The binder covers a surface of the KTSC domain-containing protein from Bifidobacterium where helical residues and neighbouring strands form a hydrophobic patch, bordered by loops and charged side chains.

Target sequence: MSNLLEANGLRLGYTAKTVTVVEPATGFKIVFNNDGTVRSNTFPDEALPLVKGYFKRSYPFVEDARAVDREYA

Starting minibinder, 91 residues: HLPRKLRKRLRKEFRKVSGLTEERLRSFPYSLQVLAILHILDKSIEEGEEEGDEEIKEAAERLLEEFEEALAESEEAARRIIEEVLDIMAN

Folding the sequences together gives this model.
Amino acid sequence: MSNLLEANGLRLGYTAKTVTVVEPATGFKIVFNNDGTVRSNTFPDEALPLVKGYFKRSYPFVEDARAVDREYA
Amino acid sequence: HLPRKLRKRLRKEFRKVSGLTEERLRSFPYSLQVLAILHILDKSIEEGEEEGDEEIKEAAERLLEEFEEALAESEEAARRIIEEVLDIMAN
Repeated sequence: MSNLLEANGLRLGYTAKTVTVVEPATGFKIVFNNDGTVRSNTFPDEALPLVKGYFKRSYPFVEDARAVDREYA
Repeated sequence: HLPRKLRKRLRKEFRKVSGLTEERLRSFPYSLQVLAILHILDKSIEEGEEEGDEEIKEAAERLLEEFEEALAESEEAARRIIEEVLDIMAN
């Protein structure tokens, strides 16, 4: 899994098919499919809409990173 | 220093789009508070635009711009904006 960024107490990583958000301080983790559906989640249920919003905000950067990866593959 | 009537409308909007109380949000760790503020402001802009409520849209856009600048500056700066949004939700 490639790391895209770490900021504001969160770590965001990706594979070709998934995006993962981790909160290192708690160990909470969520794995998204590329279409935004949730593969697994240990964040509290009420935080789920918030991390989904973060996924949406971050996804263009994930796509850019994947494009770079493909160019240099 | 928002007009009093607009502040009350923002309170209703922020509570509506988050589905969370100010008290619950205050209990979140910083990282989740950041995500909550981004979510609240993004959704408020979206709904303000959909409903043609330019005052709500512009107020949320201004707060979002300030918040994004604060996040780039420091956690202390970001926490000040988080507190402002939480105060709006409480009062």

Structures and binding changes alike are computed predictions, not measurements. Each step edits the reference, the best design so far. Residues belong to the binder unless marked as the target's.

## Step 1: Glu13 and Val34

The edits are Glu13 to Lys, off the interface in helix 1, and Val34 to Ala in helix 3, where valine rests against target Asn8. Once they are introduced, the binder is predicted to be neither tighter nor weaker. Ala34 loses the contact, but Tyr30 gains a hydrogen bond to target Asn8 and Leu71 settles against it, perhaps compensating. Neither edit is kept.

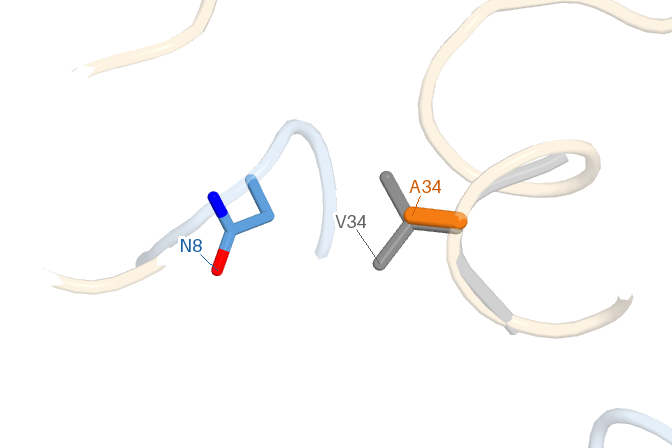
Val34 to Ala beside target Asn8, with the old side chain gray, the new one orange and the target blue. The close-ups each come from a single predicted structure, whose polar contacts are dashed; only those that persist from model to model count as bonds in the text.

## Step 2: Asp42 and Leu71

Asp42 to Ser changes a helix 3 residue salt-bridged to target Arg57, and Leu71 to Ser a helix 4 residue grazing target Asn8. The predicted effect on binding is a large reduction. No reliable pose emerges. Losing the charge pair is a plausible cause, though either edit could be responsible.

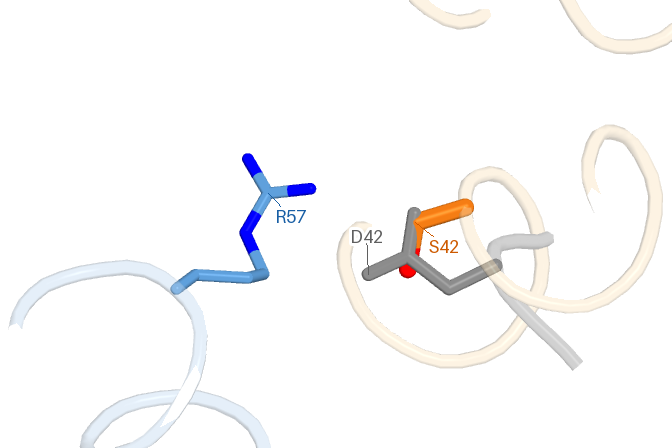
Asp42 to Ser beside target Arg57.

## Step 3: Phe28 and Leu35

Phe28 to Asp alters a loop contact with target Glu46. Leu35 to Met alters a helix 3 residue nestled among target Leu10, Leu50, Val51 and Tyr54. Computationally, this variant binds far less favorably than the reference, and its placement is uncertain. Aspartate may repel the glutamate, and flexible methionine may fit the patch less snugly than leucine.

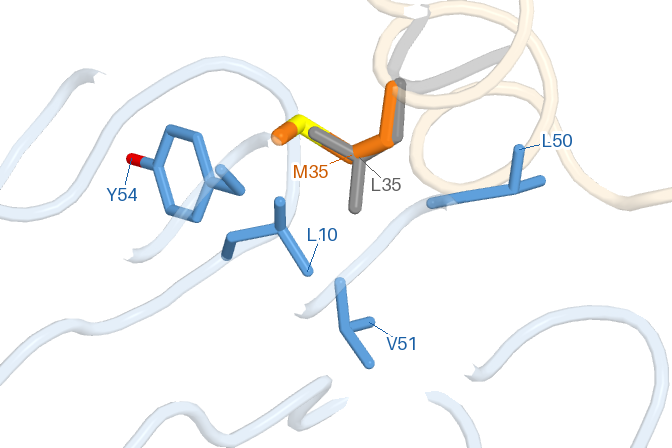
Leu35 to Met, laid onto the earlier pose, with target Leu10, Leu50, Val51 and Tyr54.

## Step 4: Leu64

Leu64 in helix 4 only brushes target Arg57. With Leu64 to Phe applied, modelled binding is greatly reduced. Phe64 makes no lasting target contact, Phe28 leaves target Glu46, and Glu68 loses its salt bridge to target Arg57. The bulkier ring may shift the binder's helices.

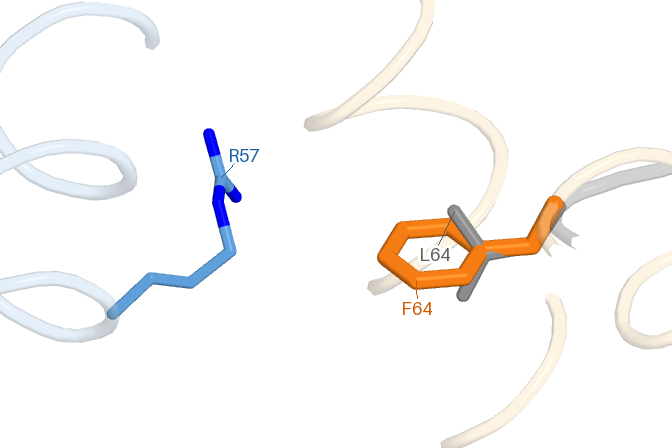
Leu64 to Phe near target Arg57.

## Step 5: Leu20 and Leu38

Leu20 to Ile changes a loop residue lying against target Glu46, and Leu38 to Glu a helix 3 residue lying against target Arg57. Once both are made, the predicted interaction is undermined. Glu38 forms a salt bridge with the arginine and Pro29 meets target Glu23, but Ile20 only skims target Glu46 and Leu50, and the Phe28 and Glu68 contacts vanish again. The new bridge may simply displace that of Glu68.

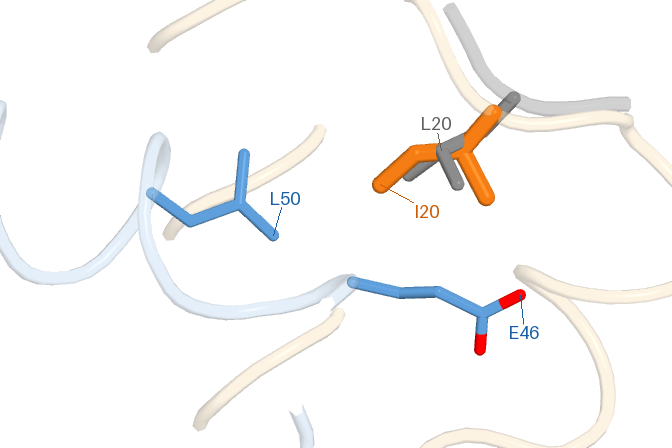
Leu20 to Ile with target Glu46 and Leu50.

## Step 6: Leu20 and Leu64

Leu20 to His and Leu64 to Asp replace the leucines beside target Glu46 and Arg57, respectively. Given these edits, the variant is expected to fall far short of the reference in binding. The complex cannot be modelled with confidence. Polar groups at these positions may disrupt the binder's own packing.

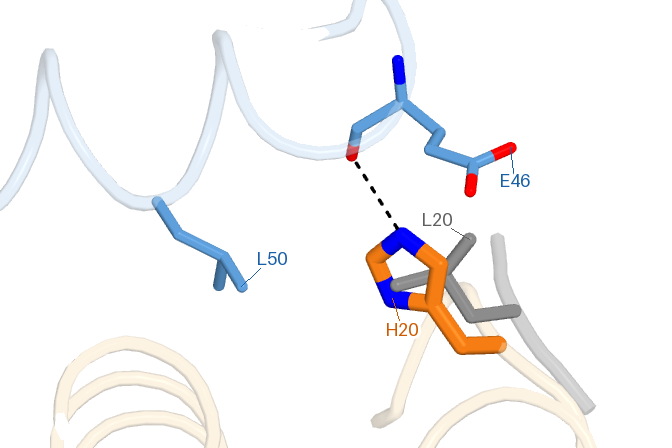
Leu20 to His with target Glu46 and Leu50.

## Step 7: Tyr30 and Ser31

In helix 3, Tyr30 leans on target Asn8, while Ser31 fits against target Gly9, Leu10 and Glu23, hydrogen bonding to the last. Once Tyr30 to Phe and Ser31 to Gln are introduced, the design becomes a much weaker predicted binder, with no dependable pose. Both hydroxyls are gone, and glutamine may be too long for the serine's niche.

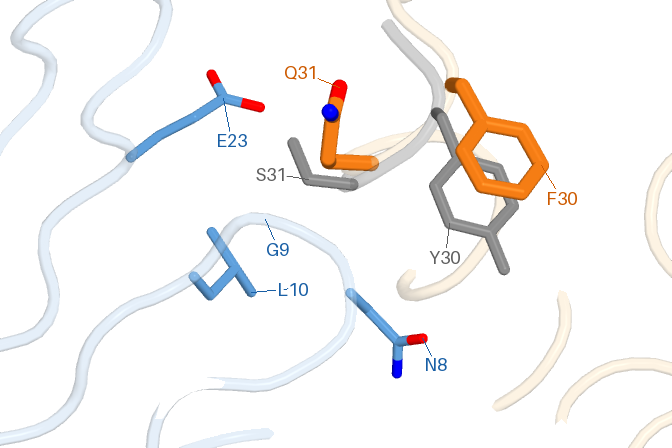
Tyr30 to Phe and Ser31 to Gln with target Asn8, Gly9, Leu10 and Glu23.

## Step 8: Ser31 and Asp42

Ser31 to Thr and Asp42 to Leu change the polar partners of target Glu23 and Arg57. The computed effect on binding, judged against the reference, is a steep reduction. The pose is unresolved. Threonine keeps a hydroxyl but adds a methyl that may crowd the site, while leucine cannot form a salt bridge.

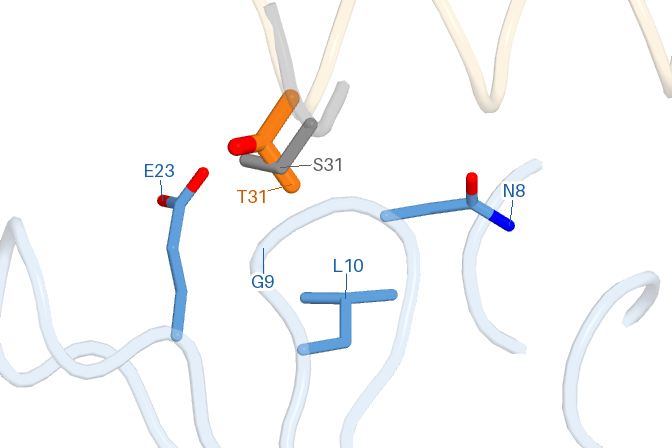
Ser31 to Thr with target Asn8, Gly9, Leu10 and Glu23.

## Step 9: Lys12

The edit is Lys12 to Arg, at a helix 1 position outside the interface. Computationally, the variant binds comparably to the reference. Arginine keeps the charge and likewise finds no target partner. The edit is dropped.

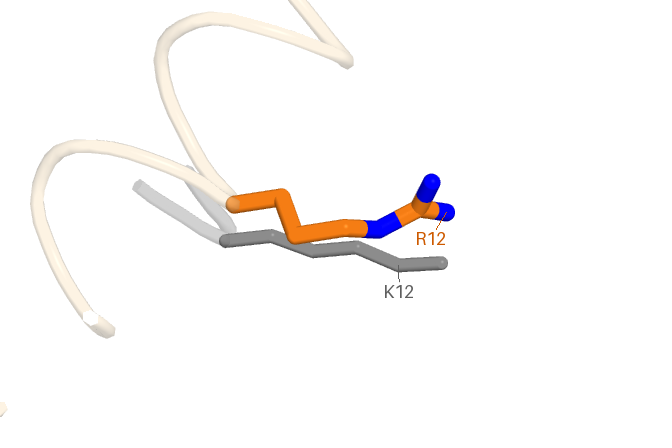
Lys12 to Arg, with no target residue close enough to draw.

## Step 10: Glu69

Glu69 in helix 4 has no stable contact with the target. With Glu69 to Ala applied, predicted binding is maintained. Alanine has none either, suggesting that this charge is dispensable. The starting design remains the reference.

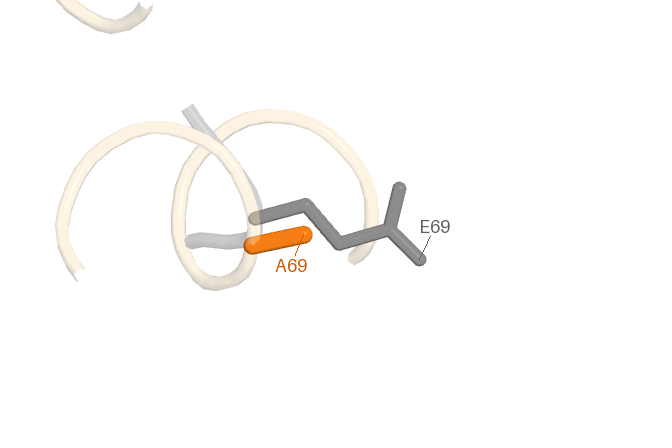
Glu69 to Ala, with no target residue nearby.

## Step 11: Arg9

Arg9 in helix 1 does not engage the target. Once the edit Arg9 to Asn is made, the modelled interaction is strengthened. Asn9 also stays clear, but Val17 now meets target Pro49, Phe28 reaches target Ala47, and Pro29 touches target Glu23. The effect seems indirect, perhaps a small change in how the binder sits. This variant becomes the reference.

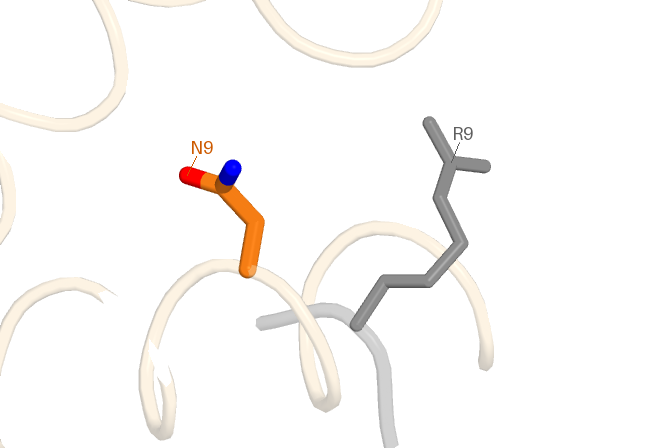
Arg9 to Asn, with the old binder laid onto the new pose and no target residue nearby.

## Step 12: Arg80

Arg80 lies in helix 5, off the interface. Given Arg80 to Leu, the variant is expected to roughly equal the reference in binding. Leucine also makes no steady target contact, which probably explains the result, and it is not kept.

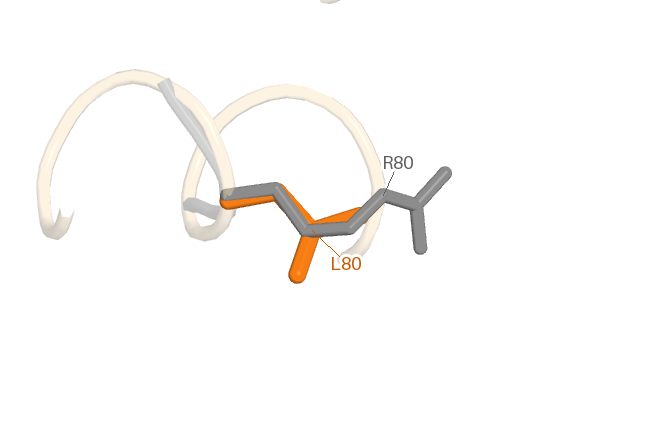
Arg80 to Leu, with no target residue in range.

## Step 13: Tyr30 and Ala36

Tyr30 touches target Asn8, and Ala36, also in helix 3, sits against target Leu50. Once Tyr30 to Thr and Ala36 to Ile are introduced, the binder is predicted to be far weaker. Its position becomes uncertain. Isoleucine may overfill a close approach between helices, or the lost aromatic ring may matter.

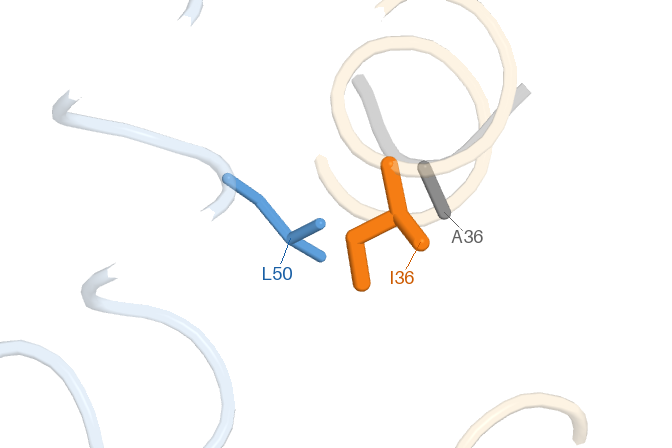
Ala36 to Ile, laid onto the earlier pose, with target Leu50.

## Step 14: Ser18 and Leu86

Ser18 to Pro changes a loop residue grazing target Glu46, and Leu86 to Ile a helix 5 residue outside the interface. The predicted effect on binding is an improvement. Pro18 lightly touches target Glu46 and Pro49, while Ile86 stays clear. His39 regains its starting contact with target Pro49, and Phe28 leaves target Ala47. Proline may stiffen the loop, though neither edit is tested alone. Both carry forward.

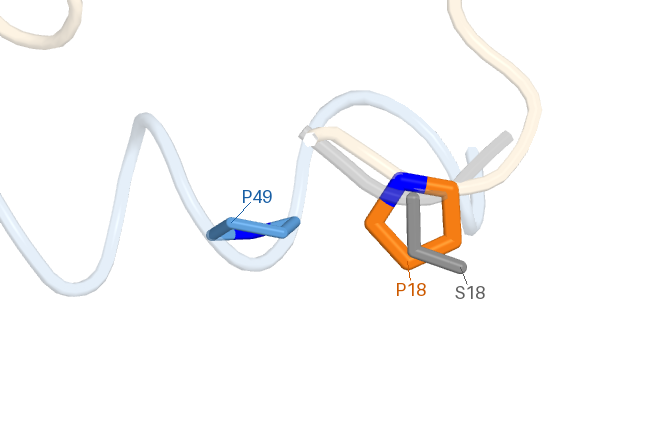
Ser18 to Pro near target Pro49.

## Step 15: His39 and Glu76

His39 to Tyr changes a helix 3 residue lying on target Pro49 and Leu50, and Glu76 to Ala a helix 5 residue with no target partner. Computationally, the variant binds more favorably than the reference. Tyr39 keeps both neighbours, Ala76 has none on the target, and Ser31 packs against target Glu23 as it does in the starting design. The larger ring may cover the nonpolar pair better, but the two edits' effects cannot be separated. Both are kept.

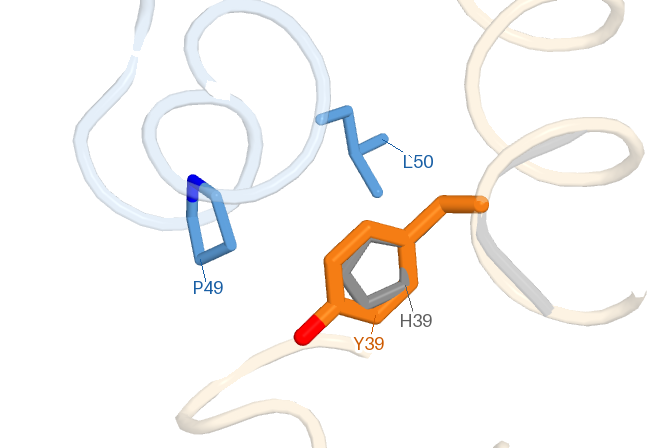
His39 to Tyr with target Pro49 and Leu50.

## Step 16: Phe28 and Asp42

Phe28 rests on target Glu46, and Asp42 pairs with target Arg57. With Phe28 to Tyr and Asp42 to Pro applied, predicted binding is sharply reduced. No trustworthy pose results. Proline removes the charge and may distort helix 3, although the added hydroxyl could also contribute.

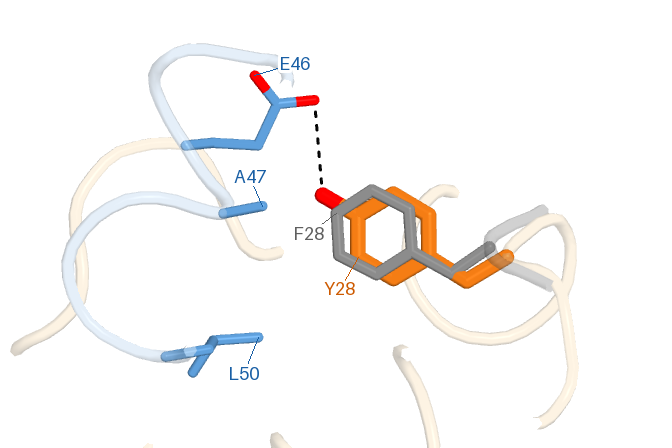
Phe28 to Tyr with target Glu46, Ala47 and Leu50.

## Step 17: Ser31

Ser31 occupies its niche by target Gly9, Leu10 and Glu23. Once the edit Ser31 to Tyr is made, the computed interaction is severely undermined. The binder cannot be placed reliably. The ring probably does not fit, consistent with the losses in the paired edits that put glutamine or threonine here.

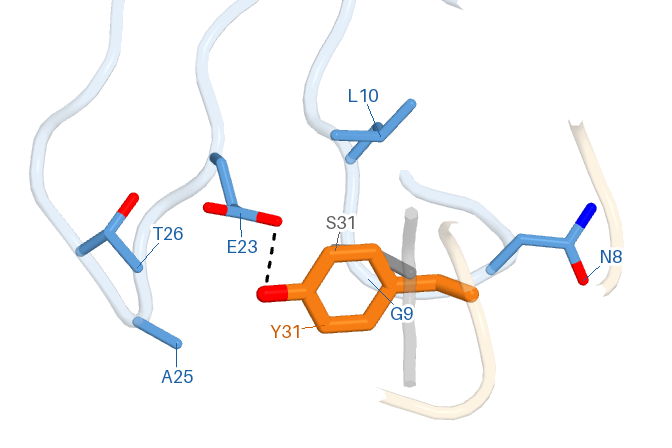
Ser31 to Tyr with target Asn8, Gly9, Leu10, Glu23, Ala25 and Thr26.

## What the predictions favor

The best design comes from step 15 and carries Arg9 to Asn, Ser18 to Pro, His39 to Tyr, Glu76 to Ala and Leu86 to Ile. It is predicted to bind far better than the start, with a confidently modelled interface.

Final sequence: HLPRKLRKNLRKEFRKVPGLTEERLRSFPYSLQVLAILYILDKSIEEGEEEGDEEIKEAAERLLEEFEEALAESEAAARRIIEEVIDIMAN

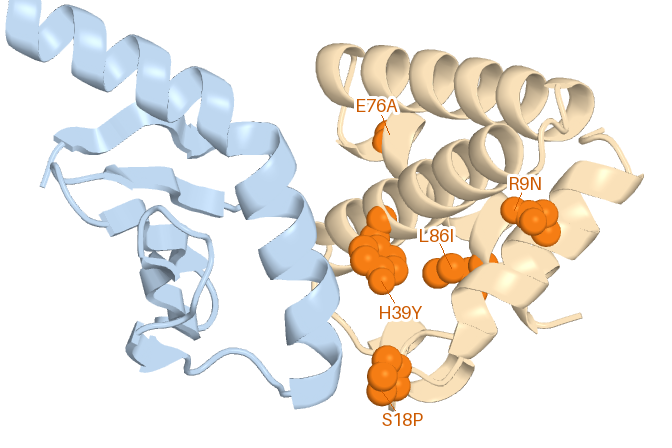
The final complex, with the target pale blue, the binder pale orange and side chains that differ from the start as orange spheres.

Helix 3 carries most of the interface. The predictions favor a nonpolar centre: Leu32 on target Phe43 and Ala47, Leu35 among target Leu10, Leu50, Val51 and Tyr54, small Ala36 against target Leu50, and aromatic Tyr39 over target Pro49 and Leu50. At one edge they favor a small hydrogen-bonding serine at position 31 facing target Glu23, with Pro29 alongside and Tyr30 on target Asn8. The target's other charges are met by both packing and opposite charge: Leu38, Asp42 and Glu68 around target Arg57, and Phe28 and Arg24 at target Glu46.

The clearest things to avoid, each tested alone, are tyrosine at position 31 and phenylalanine at position 64. Replacing Leu20, Phe28, Tyr30, Leu35, Ala36, Leu38 or Asp42 also looks unfavorable, though that evidence comes only from paired edits. Every predicted gain leaves these residues intact.